The target was a DUF2917 domain-containing protein from Roseateles, possibly a single domain of it.

Target sequence: MDSTITRTEITALPGSQRQQLELPASAASQLLKLRPGQRLLVQVSQGCLWLTRDGHLDDIFLPRGAQLQLQQAGNYRLGAFGPADAAVITSAL

Starting nanobody, numbered sequentially along the chain: QVQLQESGGGLVQPGGSLRLSCAASGRTLNTPLQGWFRQAPGKGREFVASISWSGDRPDYTDSVKGRFTISRDNAKNTMYLQMNNLKPEDTATYYCARVEEVGVWLTGPYKIHWGQGTQVTVSS

Predicted starting complex, target first:
Amino acid sequence: MDSTITRTEITALPGSQRQQLELPASAASQLLKLRPGQRLLVQVSQGCLWLTRDGHLDDIFLPRGAQLQLQQAGNYRLGAFGPADAAVITSAL
Amino acid sequence: QVQLQESGGGLVQPGGSLRLSCAASGRTLNTPLQGWFRQAPGKGREFVASISWSGDRPDYTDSVKGRFTISRDNAKNTMYLQMNNLKPEDTATYYCARVEEVGVWLTGPYKIHWGQGTQVTVSS
């Protein structure tokens, strides 16, 4: 069963358009939906990330500190790559 | 193109063992990291084990530590997962993955290649 989380808890900090996603290593991948016209910057703050877009073979690994700009609409699956929990920051562009 | 082919899955009783292999063919990859994931029916894909190019520091998810051993043979371009003391909870499709370092001057993102999967079923 794929776990889909549409609610993101954000600490109220300066730069209010960013969100933090926790990706536990022991949990199944999480779903991130990108609508047409939306652009997100994904930055890995902890652990390592794997990321795929449904219906495409754009499978990506991001080590800690790496970033990727998402510009194509679709459903993205994100999970920890490794035994450590991953955390990512998403920022609207 | 790169193709990853898993083999060695099957049906086994609890407490049994299986050895999975992941052979790579096609163009040569510069792969700093490779590993195994699994996906149980109705669930998302989860990390199982990884190993670096040097092989010095394999990593495992907690539920398989002490039971599973990842290894690789770079000369045969093959990665292995030895699975001992198998439990029903280990039932899943197992996928190998290889991270590809692309470009000389880029610091990421890296490309991931996945195999097609091999079924492991642990049932009494």

All structures and outcomes here were predicted by computation, and none was tested by experiment.

Once P32→L + W105→Y + K111→S was introduced, the nanobody became a tighter predicted binder. The starting design had no reliable placement on the target, but this candidate settled into one. In the binder's CDR1 loop, L32 rested against target F61. In CDR3, Y105 made no lasting contact and S111 only grazed target D59. Leucine against an aromatic ring was a plausible gain, but the swaps came together and none could be credited alone. This candidate became the template, the design on which further swaps were made.

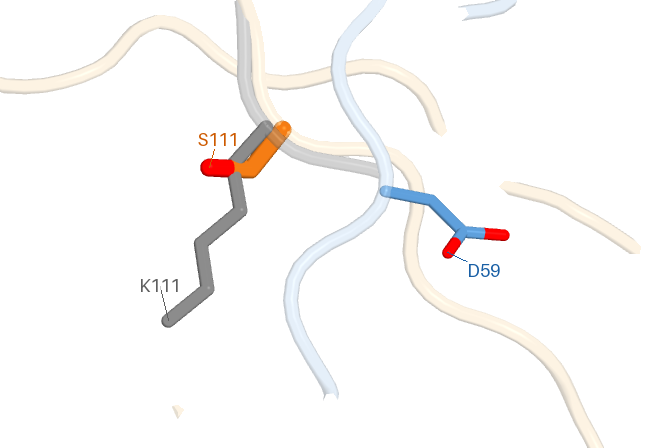
K111→S beside target D59, with the old side chain in gray, the new one in orange and the target in blue. The close-ups each come from a single predicted structure, whose polar contacts are dashed; the text follows the consensus of the predictions, so the two can differ.

Y110→W weakened predicted binding to the target. In the template, this CDR3 tyrosine lay against target F61 and P63, and its backbone formed a hydrogen bond with that of F61. With tryptophan, the binder could no longer be placed with confidence. The larger ring may have fitted poorly where the two backbones had to meet, and Y110 was kept.

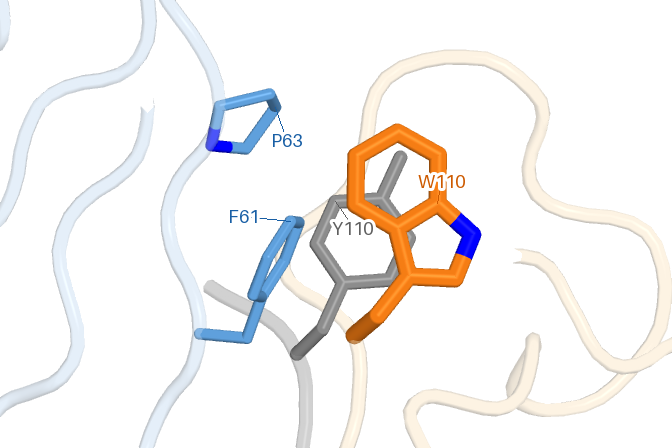
Y110→W with target F61 and P63.

The I112→V variant was expected to bind more weakly than the template. I112, in CDR3, touched target W50, D59, I60, F61 and F81 and shared a backbone hydrogen bond with target D59. Valine is only one carbon smaller, yet it left no dependable binding mode, suggesting that the full isoleucine was needed to fill this largely hydrophobic site. The swap was dropped.

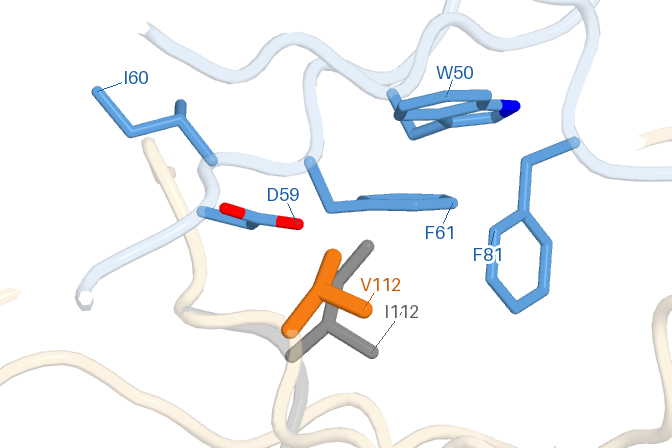
I112→V among target W50, D59, I60, F61 and F81.

P109→V on the binder moved predicted binding up relative to the template. The CDR3 proline had leaned on target L68, whereas valine leaned on target L62. Valine favors an extended backbone, so it may have suited a segment running alongside a target strand while still offering a hydrophobic contact. V109 was carried forward.

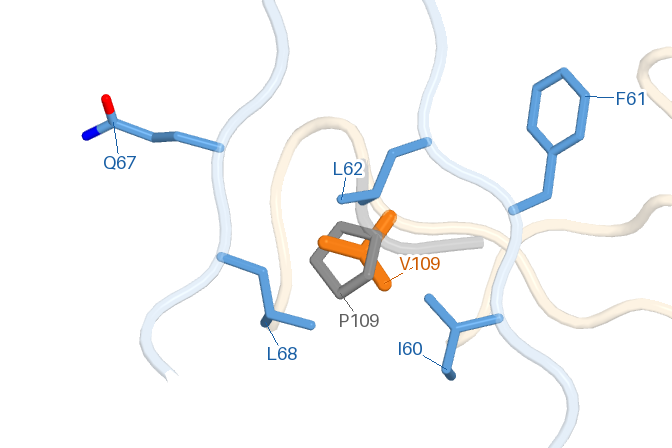
P109→V with target I60, F61, L62, Q67 and L68.

Once V99→N was introduced, the nanobody became a far weaker binder in the prediction. V99, at the base of CDR3, had nestled against target F61 and F81, and with asparagine no convincing complex emerged. A polar amide probably paid the cost of shedding water without finding a hydrogen-bond partner on those rings. The template retained valine.

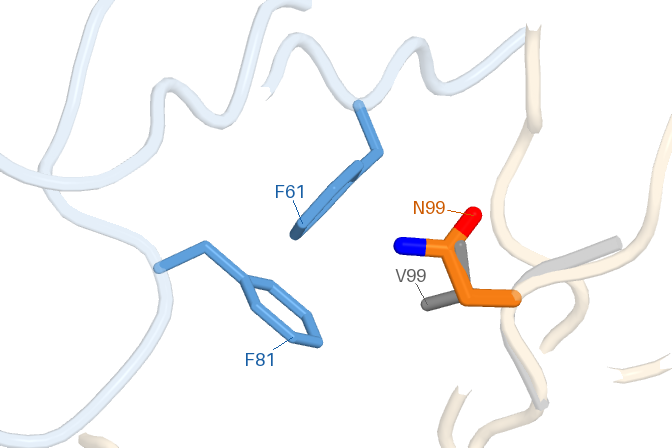
V99→N laid onto the template's pose, with target F61 and F81.

Y110→N greatly weakened computed binding and was rejected. The binder's position became uncertain without the tyrosine that had covered target F61 and P63. Asparagine could in principle make the same backbone hydrogen bond, so the result implied that the side chain mattered too.

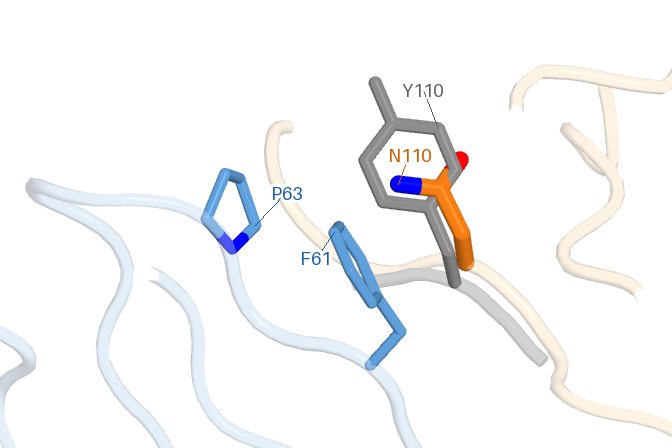
Y110→N with target F61 and P63.

Compared with the template, the E100→T variant was expected to bind more tightly. Neither residue at this CDR3 position held a steady contact with the target, so the contacts did not explain the gain. An effect on loop shape next to binder V99 was one possibility. T100 joined the template.

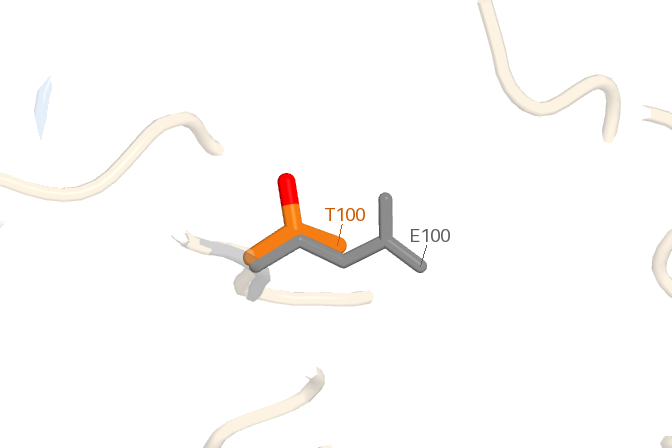
E100→T, with no target residue near enough to be drawn.

S52→Y on the binder left predicted binding about level with the template. This CDR2 position did not engage the target as either serine or tyrosine, so the added ring apparently had nothing to rest on. Serine stayed.

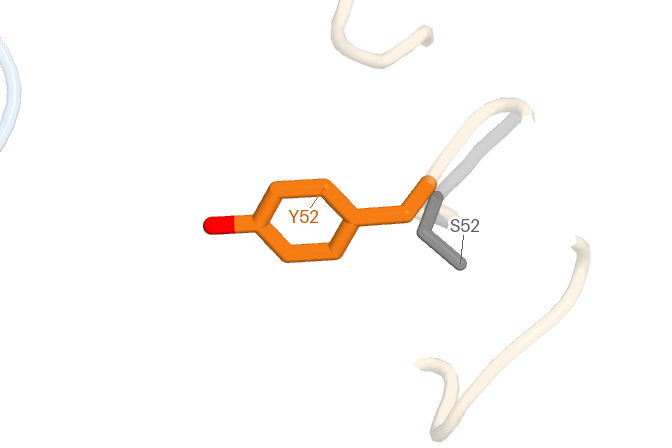
S52→Y, with no target residue within drawing range.

With I112→P in place, the nanobody became a much weaker predicted binder. Isoleucine's contacts, from target W50 across to F81, gave way to an unresolved pose. Proline lacks a backbone amide hydrogen and cannot reach as far as isoleucine, so it probably compromised both the pairing with target D59 and the hydrophobic packing. I112 was retained.

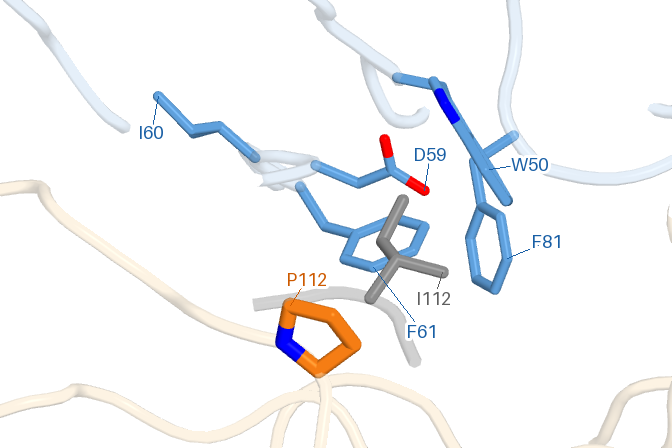
I112→P among target W50, D59, I60, F61 and F81.

L33→A + D59→V + Y110→F sharply weakened modelled binding. In the template, L33 in CDR1 met target F61 and F81, the binder's own D59 in CDR2 met target P83, and Y110 met target F61 and P63. The candidate had no reliable placement and was discarded. Shortening L33 could have left a gap beside the two rings, but its effect could not be separated from the loss of the aspartate's charge or the tyrosine's hydroxyl.

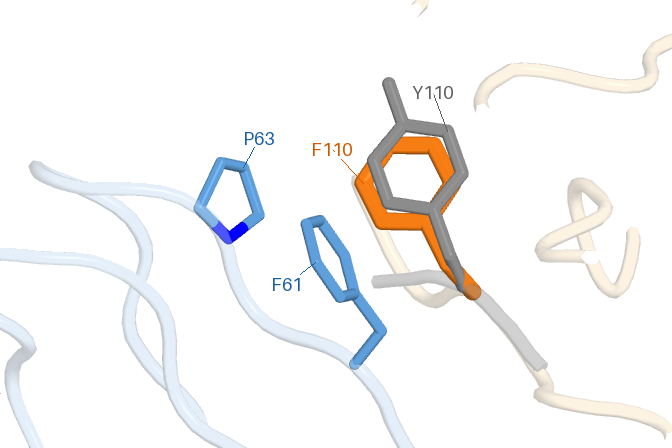
Y110→F laid onto the template's pose, with target F61 and P63.

The L106→P variant was expected to hold the target more tightly than the template did. This CDR3 position had no persistent target contact before or after, leaving the gain without a direct explanation. Proline restricts the backbone and may have steadied the loop in a useful shape. The swap was adopted.

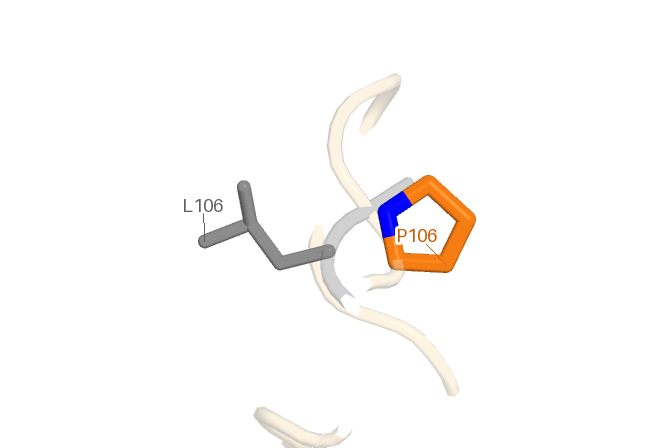
L106→P, with no target residue close enough to show.

V99→L on the binder sent predicted binding far below that of the template. Valine had fitted against target F61 and F81, whereas leucine yielded no trustworthy pose. Taken with the asparagine result, this suggested that hydrophobicity alone was insufficient and that the site favored valine's compact, beta-branched shape. V99 remained.

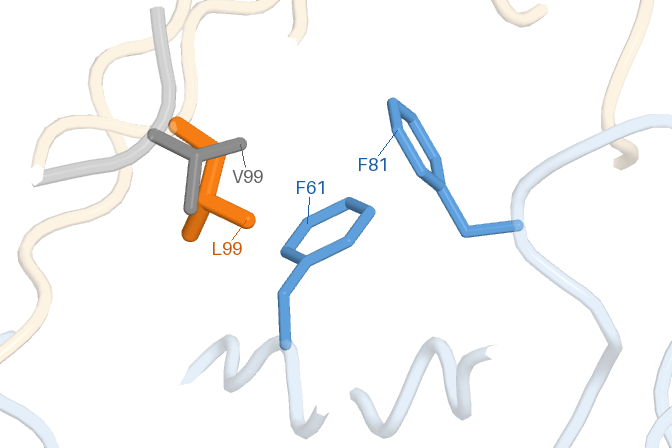
V99→L with target F61 and F81.

Once P58→T was introduced, the nanobody became a tighter binder by prediction. Neither residue at this CDR2 position touched the target consistently, so the cause was unclear. Removing proline might have helped the neighboring binder D59 settle against target P83. T58 entered the template.

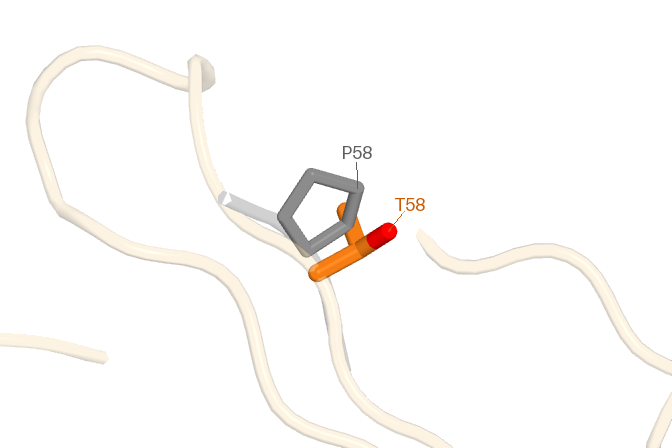
P58→T, with no target residue near enough to be drawn.

G108→P weakened predicted binding to the target. The CDR3 glycine had brushed target L62, P63 and A66. Proline kept only the light touches on L62 and A66, although binder T107 gained a hydrogen bond to the backbone of target Q67. That bond apparently did not repay the cost of crowding or reshaping the loop, and glycine was kept.

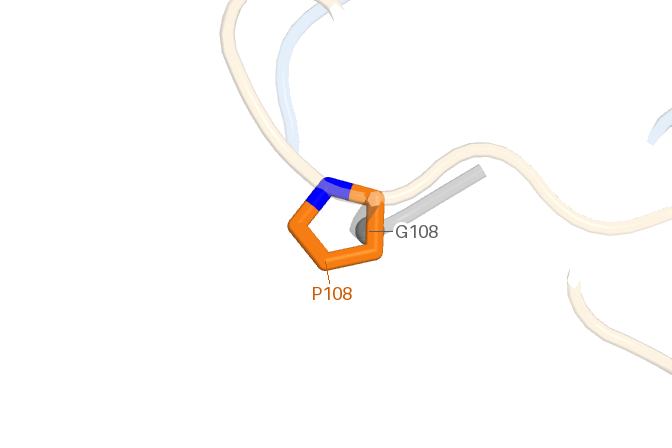
Close-up of G108→P on the binder.

The I112→L variant was expected to bind far more weakly than the template. Leucine preserved the contacts with target W50, D59 and I60, including the backbone hydrogen bond, but no longer reached F61 or F81. Binder L32 and L33 also lost their hold on target F61. Moving a single side-chain branch thus seemed to loosen a whole hydrophobic cluster. The template kept isoleucine.

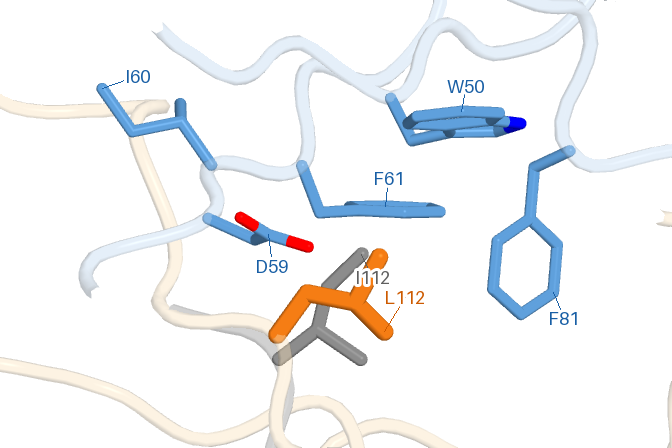
I112→L among target W50, D59, I60, F61 and F81.

E101→R on the binder left computed binding essentially flat against the template. Neither side chain at this CDR3 position had a stable partner on the target, which probably explained why even a charge reversal mattered so little. The swap was not carried forward.

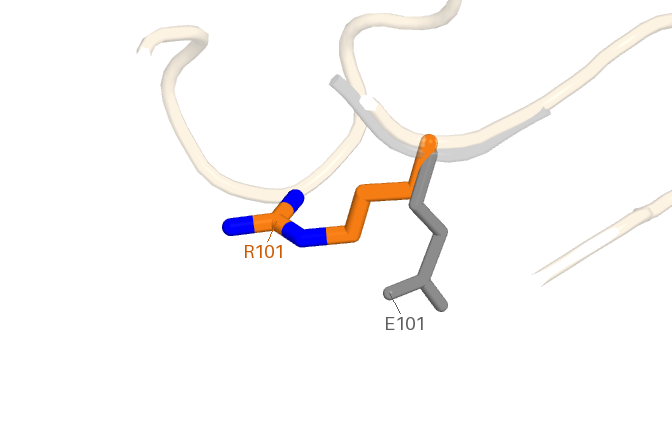
E101→R, with no target residue within drawing range.

Once G108→Q was introduced, the nanobody became a far weaker predicted binder. Glutamine pressed against target P63 and A66, which glycine had only skimmed, while the faint contact with target L62 disappeared. The closer packing did not account for the loss, which may instead have reflected a need for glycine's small size or backbone freedom. G108 stayed.

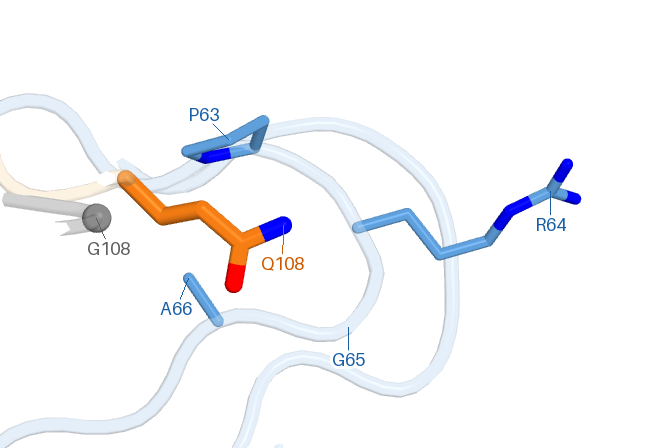
G108→Q with target P63, R64, G65 and A66.

G108→R severely weakened modelled binding and was set aside. Arginine found no steady contact in place of glycine's light ones, and the binder shifted, parting its L33 from target F61 and its V109 from target L62. The long, charged side chain probably could not be accommodated in the original arrangement.

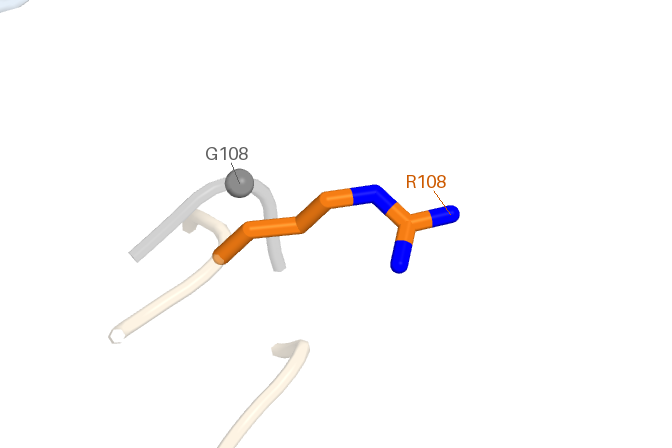
G108→R, with the template laid onto the new pose.

The best design overall was the template established by P58→T. It carried P32→L + P58→T + E100→T + W105→Y + L106→P + P109→V + K111→S and was predicted to bind far better than the starting nanobody, with a confidently modelled interface.

Final sequence: QVQLQESGGGLVQPGGSLRLSCAASGRTLNTLLQGWFRQAPGKGREFVASISWSGDRTDYTDSVKGRFTISRDNAKNTMYLQMNNLKPEDTATYYCARVTEVGVYPTGVYSIHWGQGTQVTVSS

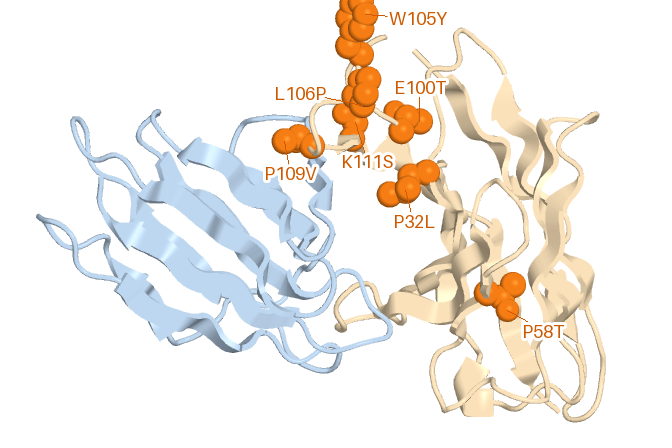
The whole final complex, with the target in pale blue, the binder in pale orange and the side chains that differ from the start as orange spheres.

Taken together, the predictions favored a binder that covered target W50, F61 and F81 with closely fitting hydrophobic side chains and paired its CDR3 backbone with the target strand at D59 and F61. Binder I112 and Y110 served both purposes, while V99, L32 and L33 completed the cluster around target F61 and V109 reached target L62. The framework also took part, though it was never varied: F37, R45 and W114 lay against target W50, F37 and F47 met target F81, and W114 formed a hydrogen bond with target D59. Binder F47 and D59 covered target P83.

The preferred side chains were isoleucine at 112, tyrosine at 110, valine at 99 and 109, and glycine at 108. Away from direct contact, threonine at 58 and 100 and proline at 106 improved predicted binding, perhaps through loop shape. The predictions argued against adding a side chain at 108, putting a polar or larger residue at 99, enlarging or removing the ring at 110, and shortening, rebranching or placing proline at 112. At the center of this interface, even conservative swaps were predicted to weaken binding.